The target is a blue (type 1) copper domain-containing protein from a Gemmatimonadota bacterium: MRARLMIVPLAAAILACGGSSDSTAPGTGSTGGTGGTGGTTPVATTSVEMLNTSFTPRAIRVAPGATVTWTNSDGIAHNVTFAAAANVPASANFAAGSVALQMPAAAGTYAYSCTLHPGMSGTVTVQ

The starting design is a 63-residue minibinder: GRIVRVRYRFPKTPENRRRLRALAEGRDDAFLEEMAAANPQWELVEARVDGDTLTLFFAERRR

Co-folded model of the target and the binder:
């Protein structure tokens, strides 16, 4: 394998209008009754934290082809590995920092896990 | 869409700076071998280092 180094010019244009649209609560009476009912509503975000051997939020929702970033705050090795049908490369192991993976364009719910820790799993819903 | 990217951002530590420098110089690619082994259905076709960021370019394997 040969890695060909390409000089990447500095791109200073970050115009990120962050998160002003997550306030749409379907508020009518008992809107907080999500505990134990099995209703996992995916969180609209492209950022997932790996902490306490868990993915937080466990279920997220993104646009087709969105880039999602996983940040490892645990200080131990984790990975992000989707089932093969998702056609997303595995992140492989990293113990700190973050990895960004591009989600599929096809709508659907894609399960992933850390293969080092049984039960450490999450989902990305593309819609 | 035959090329997809995996992008890592490493914490600023002497170890990671050394790793990124070695990768940028093509001198030590054990990390790249691990990434390729984790992705047998993909071919690692390019690795690019920019600051604390490593971008891996994967191509779906062709027939």
């Amino acid at each position: 394998m040969r890695a060909r180094l390409m000089i990447v010019p500095l791109a200073a244009a970050i115009l990120a209008c962050g998160g002003s649209s997550d306030s749409t609560a379907p508020g009518t009476g008992s809107t907080g009754g999500t505990g134990g009912t099995g209703g996992t509503t995916p969180v609209a975000t492209t950022s997932v934290e790996m902490l306490n051997t868990s993915f937080t939020p466990r279920a997220i929702r993104v646009a087709p082809g969105a880039t999602v970033t996983w940040t490892n705050s645990d200080g131990i090795a984790h990975n992000v590995t989707f089932a093969a049908a998702a056609n997303v490369p595995a992140s492989a192991n990293f113990a700190a920092g973050s990895v960004a993976l591009q989600m599929p364009a096809a709508a659907g719910t894609y399960a992933y896990s850390c293969t080092l820790h049984p039960g450490m799993s999450g989902t990305v819903t593309v819609q | 869409g035959r090329i997809v990217r995996v992008r890592y951002r490493f914490p600023k530590t002497p170890e990671n700076r050394r790793r990124l420098r070695a990768l940028a110089e093509g001198r030590d690619d054990a990390f790249l071998e691990e990434m390729a082994a984790a992705n047998p259905q993909w071919e690692l076709v390019e690795a690019r280092v920019d600051g604390d960021t490593l971008t891996l370019f994967f191509a779906e394997r062709r027939r």

The site is the target's strand from Ser98 to Leu101 and the preceding loop, which runs from Asn87 to Gly97. The binder's first strand pairs with the target's strand through backbone hydrogen bonds, while several binder side chains gather around the loop's Pro89. All structures and outcomes here are computed, not measured.

The first mutant changes binder tryptophan 42 to threonine, leucine 44 to lysine and aspartate 50 to tyrosine, all in the second strand. Trp42 rests on target Asn87 and Pro89, Asp50 touches target Val8, and Leu44 has no stable partner. The combination is predicted to be severely damaging, and the model cannot place the binder reliably. Losing the broad indole ring may matter, but the edits cannot be separated.

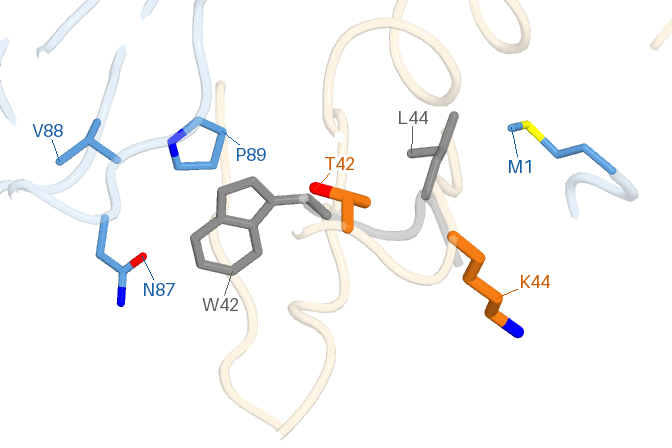
Tryptophan 42 to threonine and leucine 44 to lysine, overlaid on the earlier pose near target Asn87 and Pro89, with old side chains gray, new ones orange and target residues blue. Only one of the repeated predictions is pictured each time, with dashes for its possible hydrogen bonds; a bond that most other predictions lack is treated as absent in the text.

Binder leucine 32, in the second helix and without a lasting target contact, goes to phenylalanine. Predicted affinity is essentially unchanged, so the starting design remains the running best. The pose shifts and the ring meets target Leu5 and Ile7, a hydrophobic contact that apparently brings no net benefit.

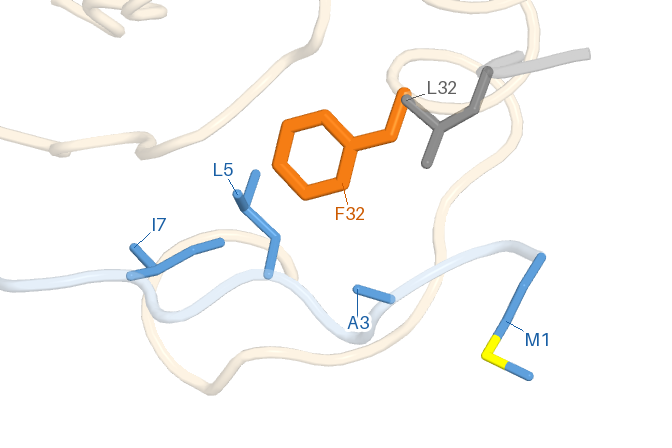
Leucine 32 to phenylalanine, with target Leu5 and Ile7.

The next mutant combines tyrosine 8 to phenylalanine, leucine 44 to alanine and glutamate 46 to proline. Binder Tyr8 lies against target Ser91, Phe94 and Val99, Glu46 grazes target Arg4 and Met6, and Leu44 has no regular contact. The set is predicted to be tolerated, without gain, and is not kept. In a shifted pose, Phe8 retains the same partners while Ala44 and Pro46 have none, suggesting that the ring does the work at position 8 here.

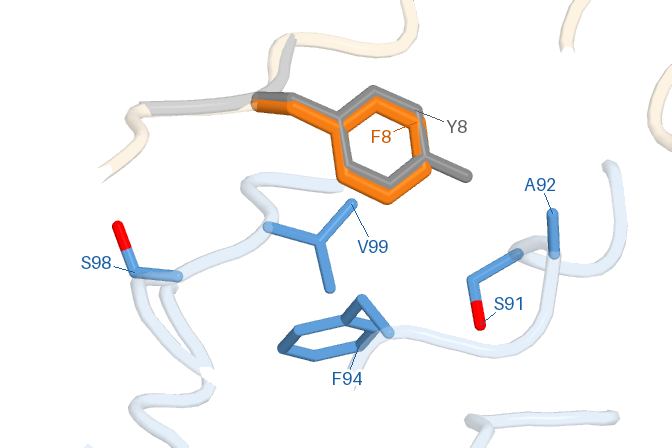
Tyrosine 8 to phenylalanine, with target Ser91, Phe94 and Val99.

Asparagine 39 to valine alters a binder loop residue that touches target Pro89 and Ala90 and hydrogen-bonds to the Ala90 backbone. The calculation rates it about level with the running best, which stays. Valine keeps both packing partners as the pose adjusts, but cannot make the hydrogen bond. A compact side chain may be enough here.

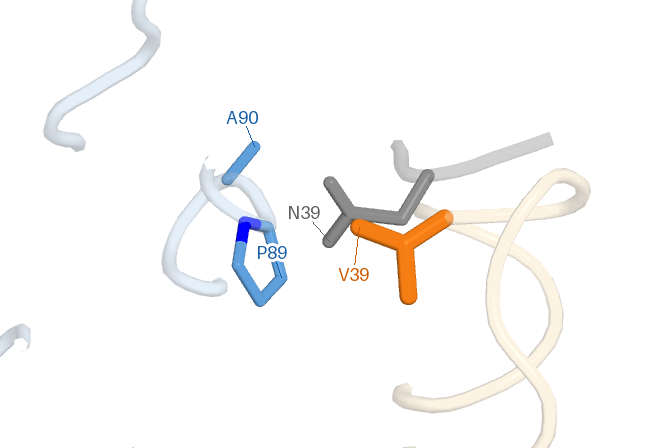
Asparagine 39 to valine, with target Pro89 and Ala90.

In the binder's first strand, arginine 7 becomes isoleucine. Arg7 pairs backbone to backbone with target Ala100. The edit is predicted to be advantageous, and this mutant becomes the running best. The pairing persists, and binder Glu34 gains a hydrogen bond to the backbone of target Asn93. Isoleucine adds no contact of its own, but beta-branched residues suit strands, so it may steady the pairing edge.

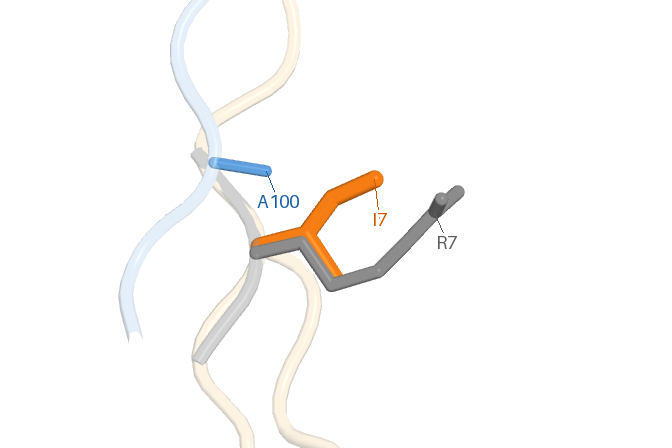
Arginine 7 to isoleucine, with target Ala100.

With Ile7 carried forward, alanine 24 goes to proline in the binder's first helix, where the alanine only brushes target Leu5. The mutant is far less likely to bind, by the model, and no dependable pose emerges. Proline lacks the amide hydrogen that holds a helix together, so the fault may lie in the binder's fold.

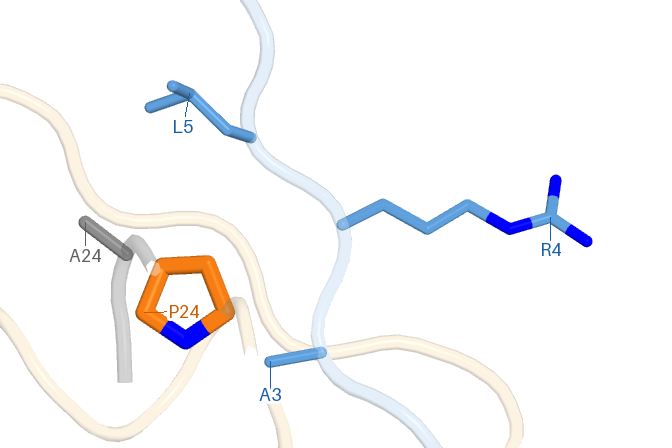
Alanine 24 to proline, overlaid on the earlier pose near target Arg4 and Leu5.

Proline 11 to tyrosine replaces the binder loop residue that sits against target Ala96 and Gly97. Predicted affinity decreases sharply, leaving the binder's placement uncertain. A small, rigid ring can lie close to such a backbone-rich surface, whereas tyrosine probably needs more room and loosens the loop.

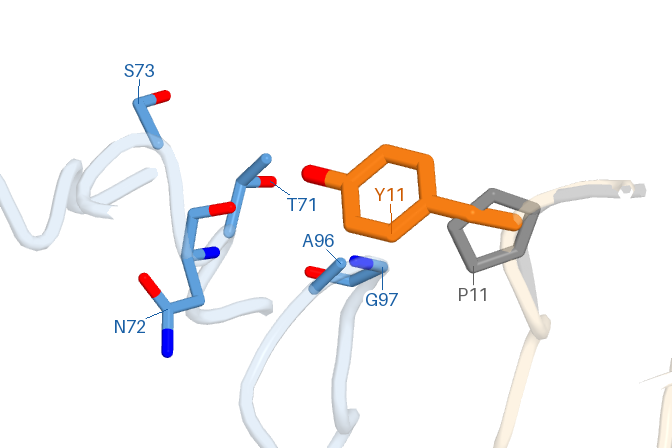
Proline 11 to tyrosine, overlaid on the earlier pose near target Ala96 and Gly97.

Binder tryptophan 42, which covers target Asn87 and Pro89, changes to methionine. This is strongly disfavored by the calculation. Methionine reaches the same residues in a shifted pose, so the likely difference is the quality of the contact: a flat aromatic face stacks well on proline, and a flexible chain is a poor substitute.

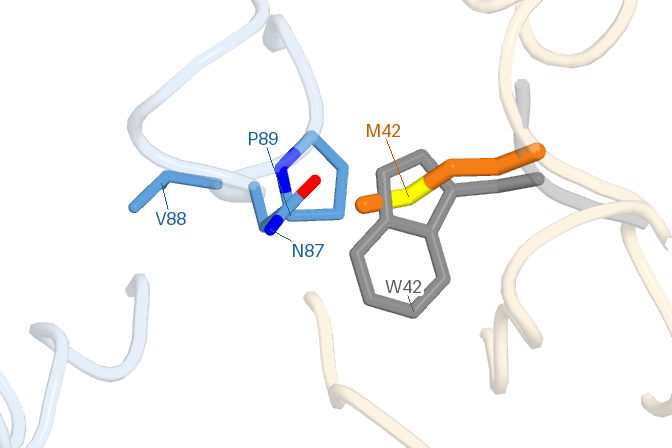
Tryptophan 42 to methionine, with target Asn87 and Pro89.

Another mutant takes binder asparagine 39, beside target Pro89 and Ala90, to histidine. Predicted affinity decreases. Histidine preserves the packing and the hydrogen bond to Ala90, but the pose moves. Binder Tyr8 gains contact with target Ser91, while binder Phe31 and Glu34 leave target Ala92, and Glu34 loses its bond to the Asn93 backbone. The larger ring may lever the second helix away.

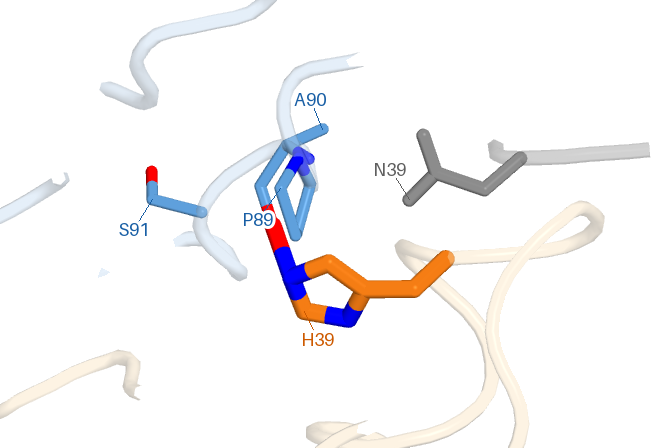
Asparagine 39 to histidine, with target Pro89, Ala90 and Ser91.

Tyrosine 8 to threonine, arginine 9 to methionine and alanine 47 to aspartate come together. In the running best, Tyr8 contacts target Val99 and hydrogen-bonds to the Ala92 backbone, Arg9 pairs with the Ser98 backbone, and Ala47 skims target Ala3 and Arg4. The mutant is predicted to be very damaging, with no trustworthy pose. Threonine is probably too short to bridge the target's strand and loop, though the other edits may contribute.

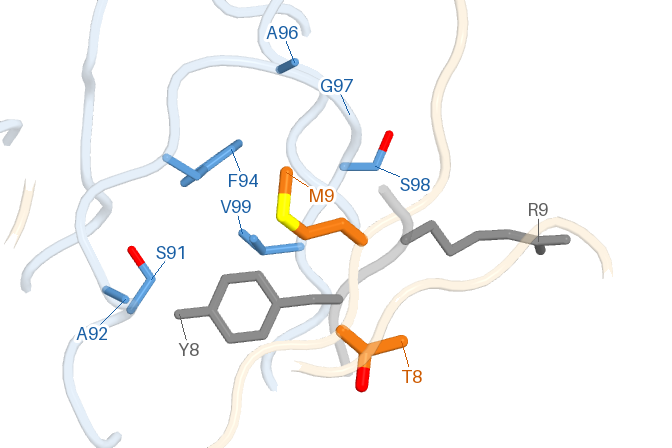
Tyrosine 8 to threonine and arginine 9 to methionine, with target Ala92, Ser98 and Val99.

The following mutant changes valine 6 to isoleucine, tyrosine 8 to leucine and arginine 9 to lysine. Binder Val6 nestles against target Pro89 and Leu101, Tyr8 spans Ala92 and Val99, and Arg9 pairs with Ser98. The calculation heavily disfavors the set and settles on no clear pose. Removing the aromatic ring is again a plausible cause, but crowding at position 6 or the loss of arginine cannot be excluded.

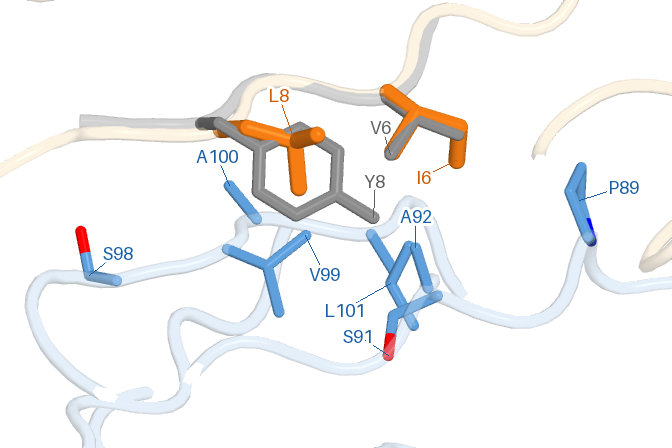
Tyrosine 8 to leucine and valine 6 to isoleucine, overlaid on the earlier pose near target Pro89, Val99 and Leu101.

Binder aspartate 50, which has no persistent target contact in the running best, goes to isoleucine. The model finds this mutant much less likely to bind. The binder adopts a different pose, with Ile50 also lacking a stable partner. The contacts do not explain the loss; the aspartate may support the turn at the end of its strand.

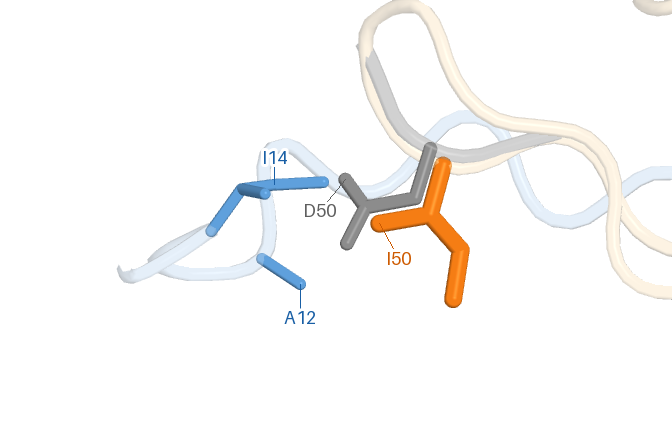
Aspartate 50 to isoleucine, with the earlier binder overlaid on the new pose near target Ala12 and Ile14.

Isoleucine 7 to phenylalanine revisits the binder residue paired with the backbone of target Ala100. Predicted affinity decreases steeply. The ring keeps the pairing and adds packing on Ala100, but the pose shifts and binder Glu60 loses its hydrogen bond to target Asn87. Hydrophobicity alone seems insufficient here, and a bulky ring may tilt the binder.

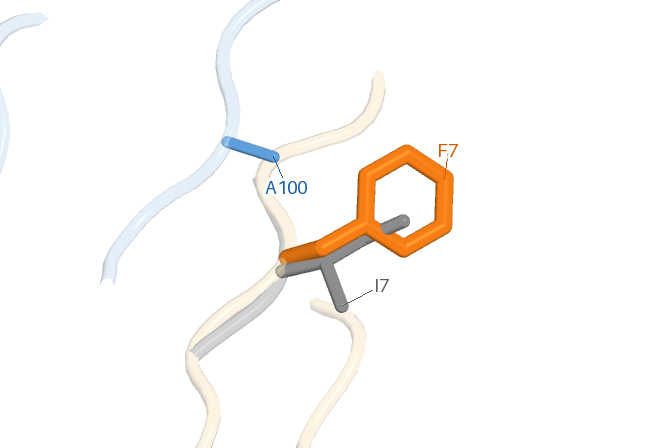
Isoleucine 7 to phenylalanine, with target Ala100.

Binder leucine 44, now touching target Met1, is shortened to valine. The mutant is less likely to bind, by the model. The contact disappears and the pose moves. Lost reach is only a tentative explanation, since alanine here was tolerated in an earlier combination, when Leu44 had no such partner.

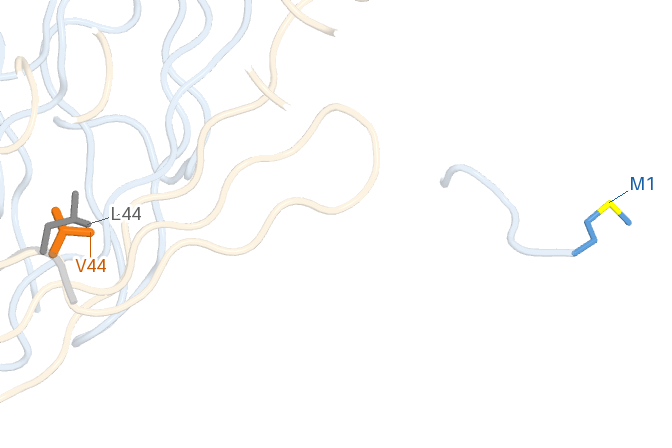
Leucine 44 to valine, with target Met1.

Glutamate 34 to glutamine, methionine 35 to alanine and alanine 59 to arginine form the next mutant. Binder Glu34 touches target Ala92 and hydrogen-bonds to Asn93, including its backbone; Met35 leans on Ser91 and Ala92; Ala59 has no regular partner. The calculation favors the set, and it becomes the running best. Gln34 keeps the hydrogen bonds and also packs against Asn93, Ala35 just grazes Ala92, and Arg59 makes no steady contact. Binder Tyr8 picks up target Ser91 as the pose shifts. A neutral amide and a smaller neighbor may seat the helix better, but no edit can be credited alone.

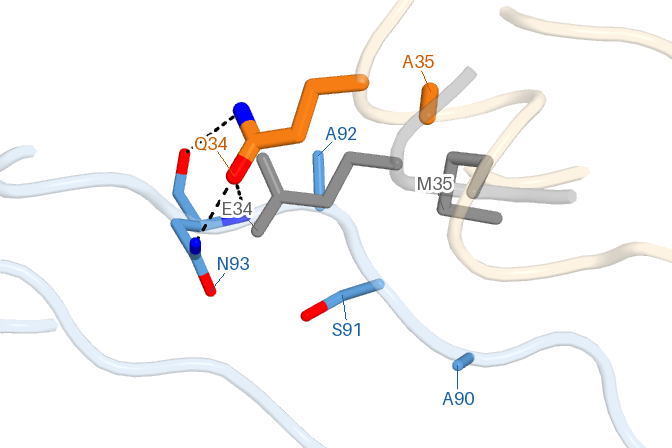
Glutamate 34 to glutamine and methionine 35 to alanine, with target Ser91, Ala92 and Asn93.

On that background, binder leucine 32, still without a stable target contact, changes to proline. Predicted affinity increases, making this the running best. Pro32 itself only brushes target Leu5, but the pose shifts and neighboring Phe31 gains packing on target Phe94. Proline is often accommodated near the start of a helix, and here it may help position Phe31.

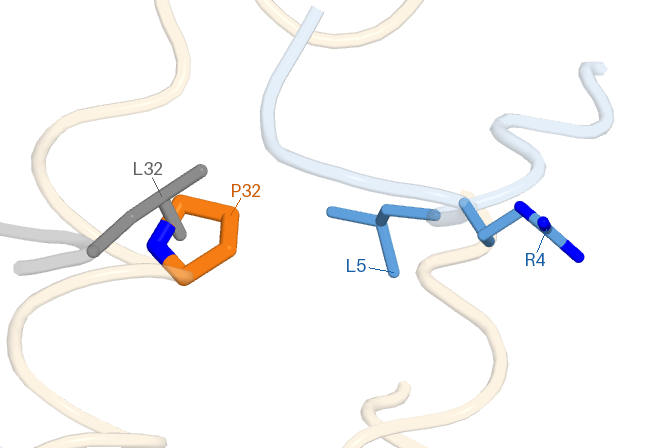
Leucine 32 to proline, with target Arg4 and Leu5.

Binder asparagine 39, still against target Pro89 and bonded to the Ala90 backbone, goes to phenylalanine. The edit is predicted to be highly damaging. The ring lies on Val88 and Pro89, giving up Ala90. Binder Trp42 gains a hydrogen bond to target Asn87, but Phe58 loses Pro89 and Phe31 loses Phe94. With valine tolerated and both rings disfavored, bulk is the likely problem.

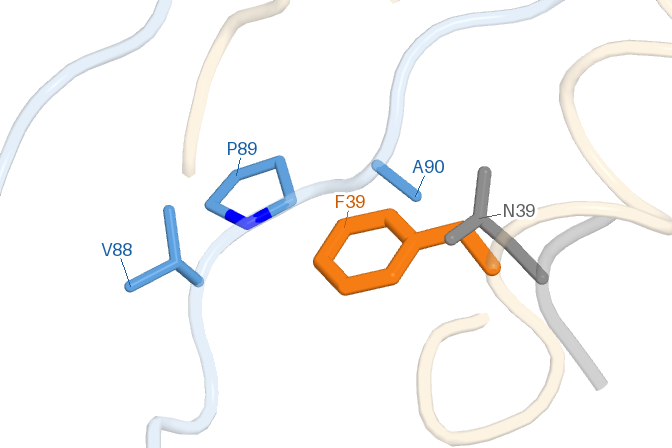
Asparagine 39 to phenylalanine, with target Val88, Pro89 and Ala90.

Alanine 38 to valine enlarges a residue in the binder's second helix that lightly touches target Ser91 and Ala90. The calculation disfavors it by a wide margin. Valine also grazes Ala92, but the pose shifts, Gln34 loses its hydrogen bonds to target Asn93, and Phe31 parts from target Phe94. The branched side chain probably wedges the helix off the loop.

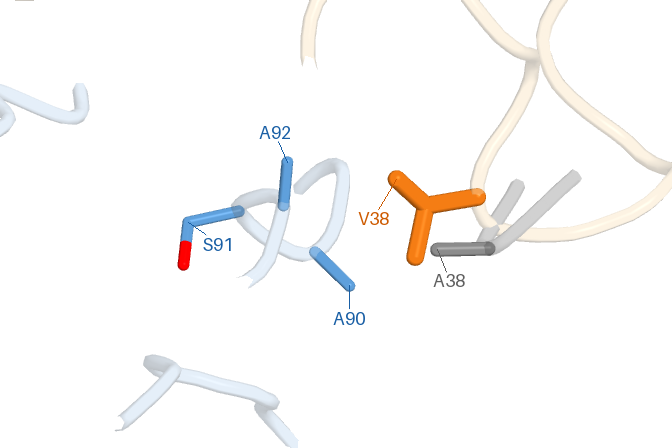
Alanine 38 to valine, with target Ala90, Ser91 and Ala92.

The best design overall carries arginine 7 to isoleucine, leucine 32 to proline, glutamate 34 to glutamine, methionine 35 to alanine and alanine 59 to arginine. The model is confident in its interface and rates it far more likely to bind than the start.

Its sequence is: GRIVRVIYRFPKTPENRRRLRALAEGRDDAFPEQAAAANPQWELVEARVDGDTLTLFFRERRR

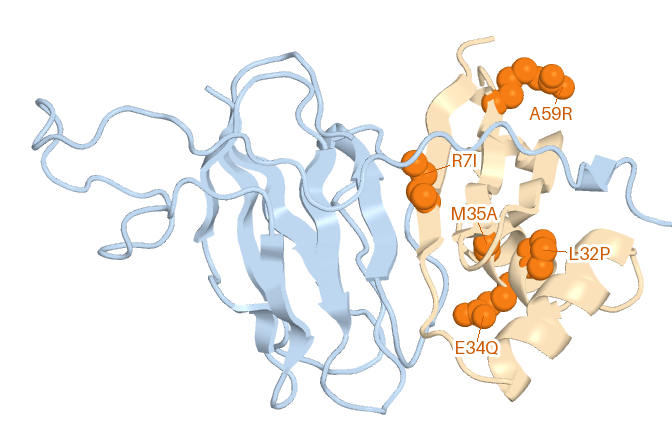
The whole final complex, with the target pale blue, the binder pale orange and side chains that differ from the start as orange spheres.

The predictions favor a binder that pairs with the target's strand while fitting closely against its loop. Binder positions 7 and 9 supply backbone bonds to target Ala100 and Ser98, with isoleucine preferred at 7. An aromatic ring appears to suit position 8, between target Ser91 and Val99, and proline suits position 11, against Ala96 and Gly97. Target Pro89 is enclosed by binder Val4, Val6, Asn39, Trp42 and Phe58, with tryptophan much preferred to methionine at 42, and binder Glu60 bonds to nearby Asn87. From the second helix, Phe31 reaches target Phe94, apparently helped by Pro32, and Gln34 offers an amide to target Asn93.

The calculations favor keeping alanine at 38 and a compact residue at 39, and leaving Leu44 and Asp50 in place. They argue against phenylalanine at 7, tyrosine at 11 and proline at 24. Added bulk at the interface tends to cost contacts elsewhere, so on this shallow site the model favors close fit over larger side chains.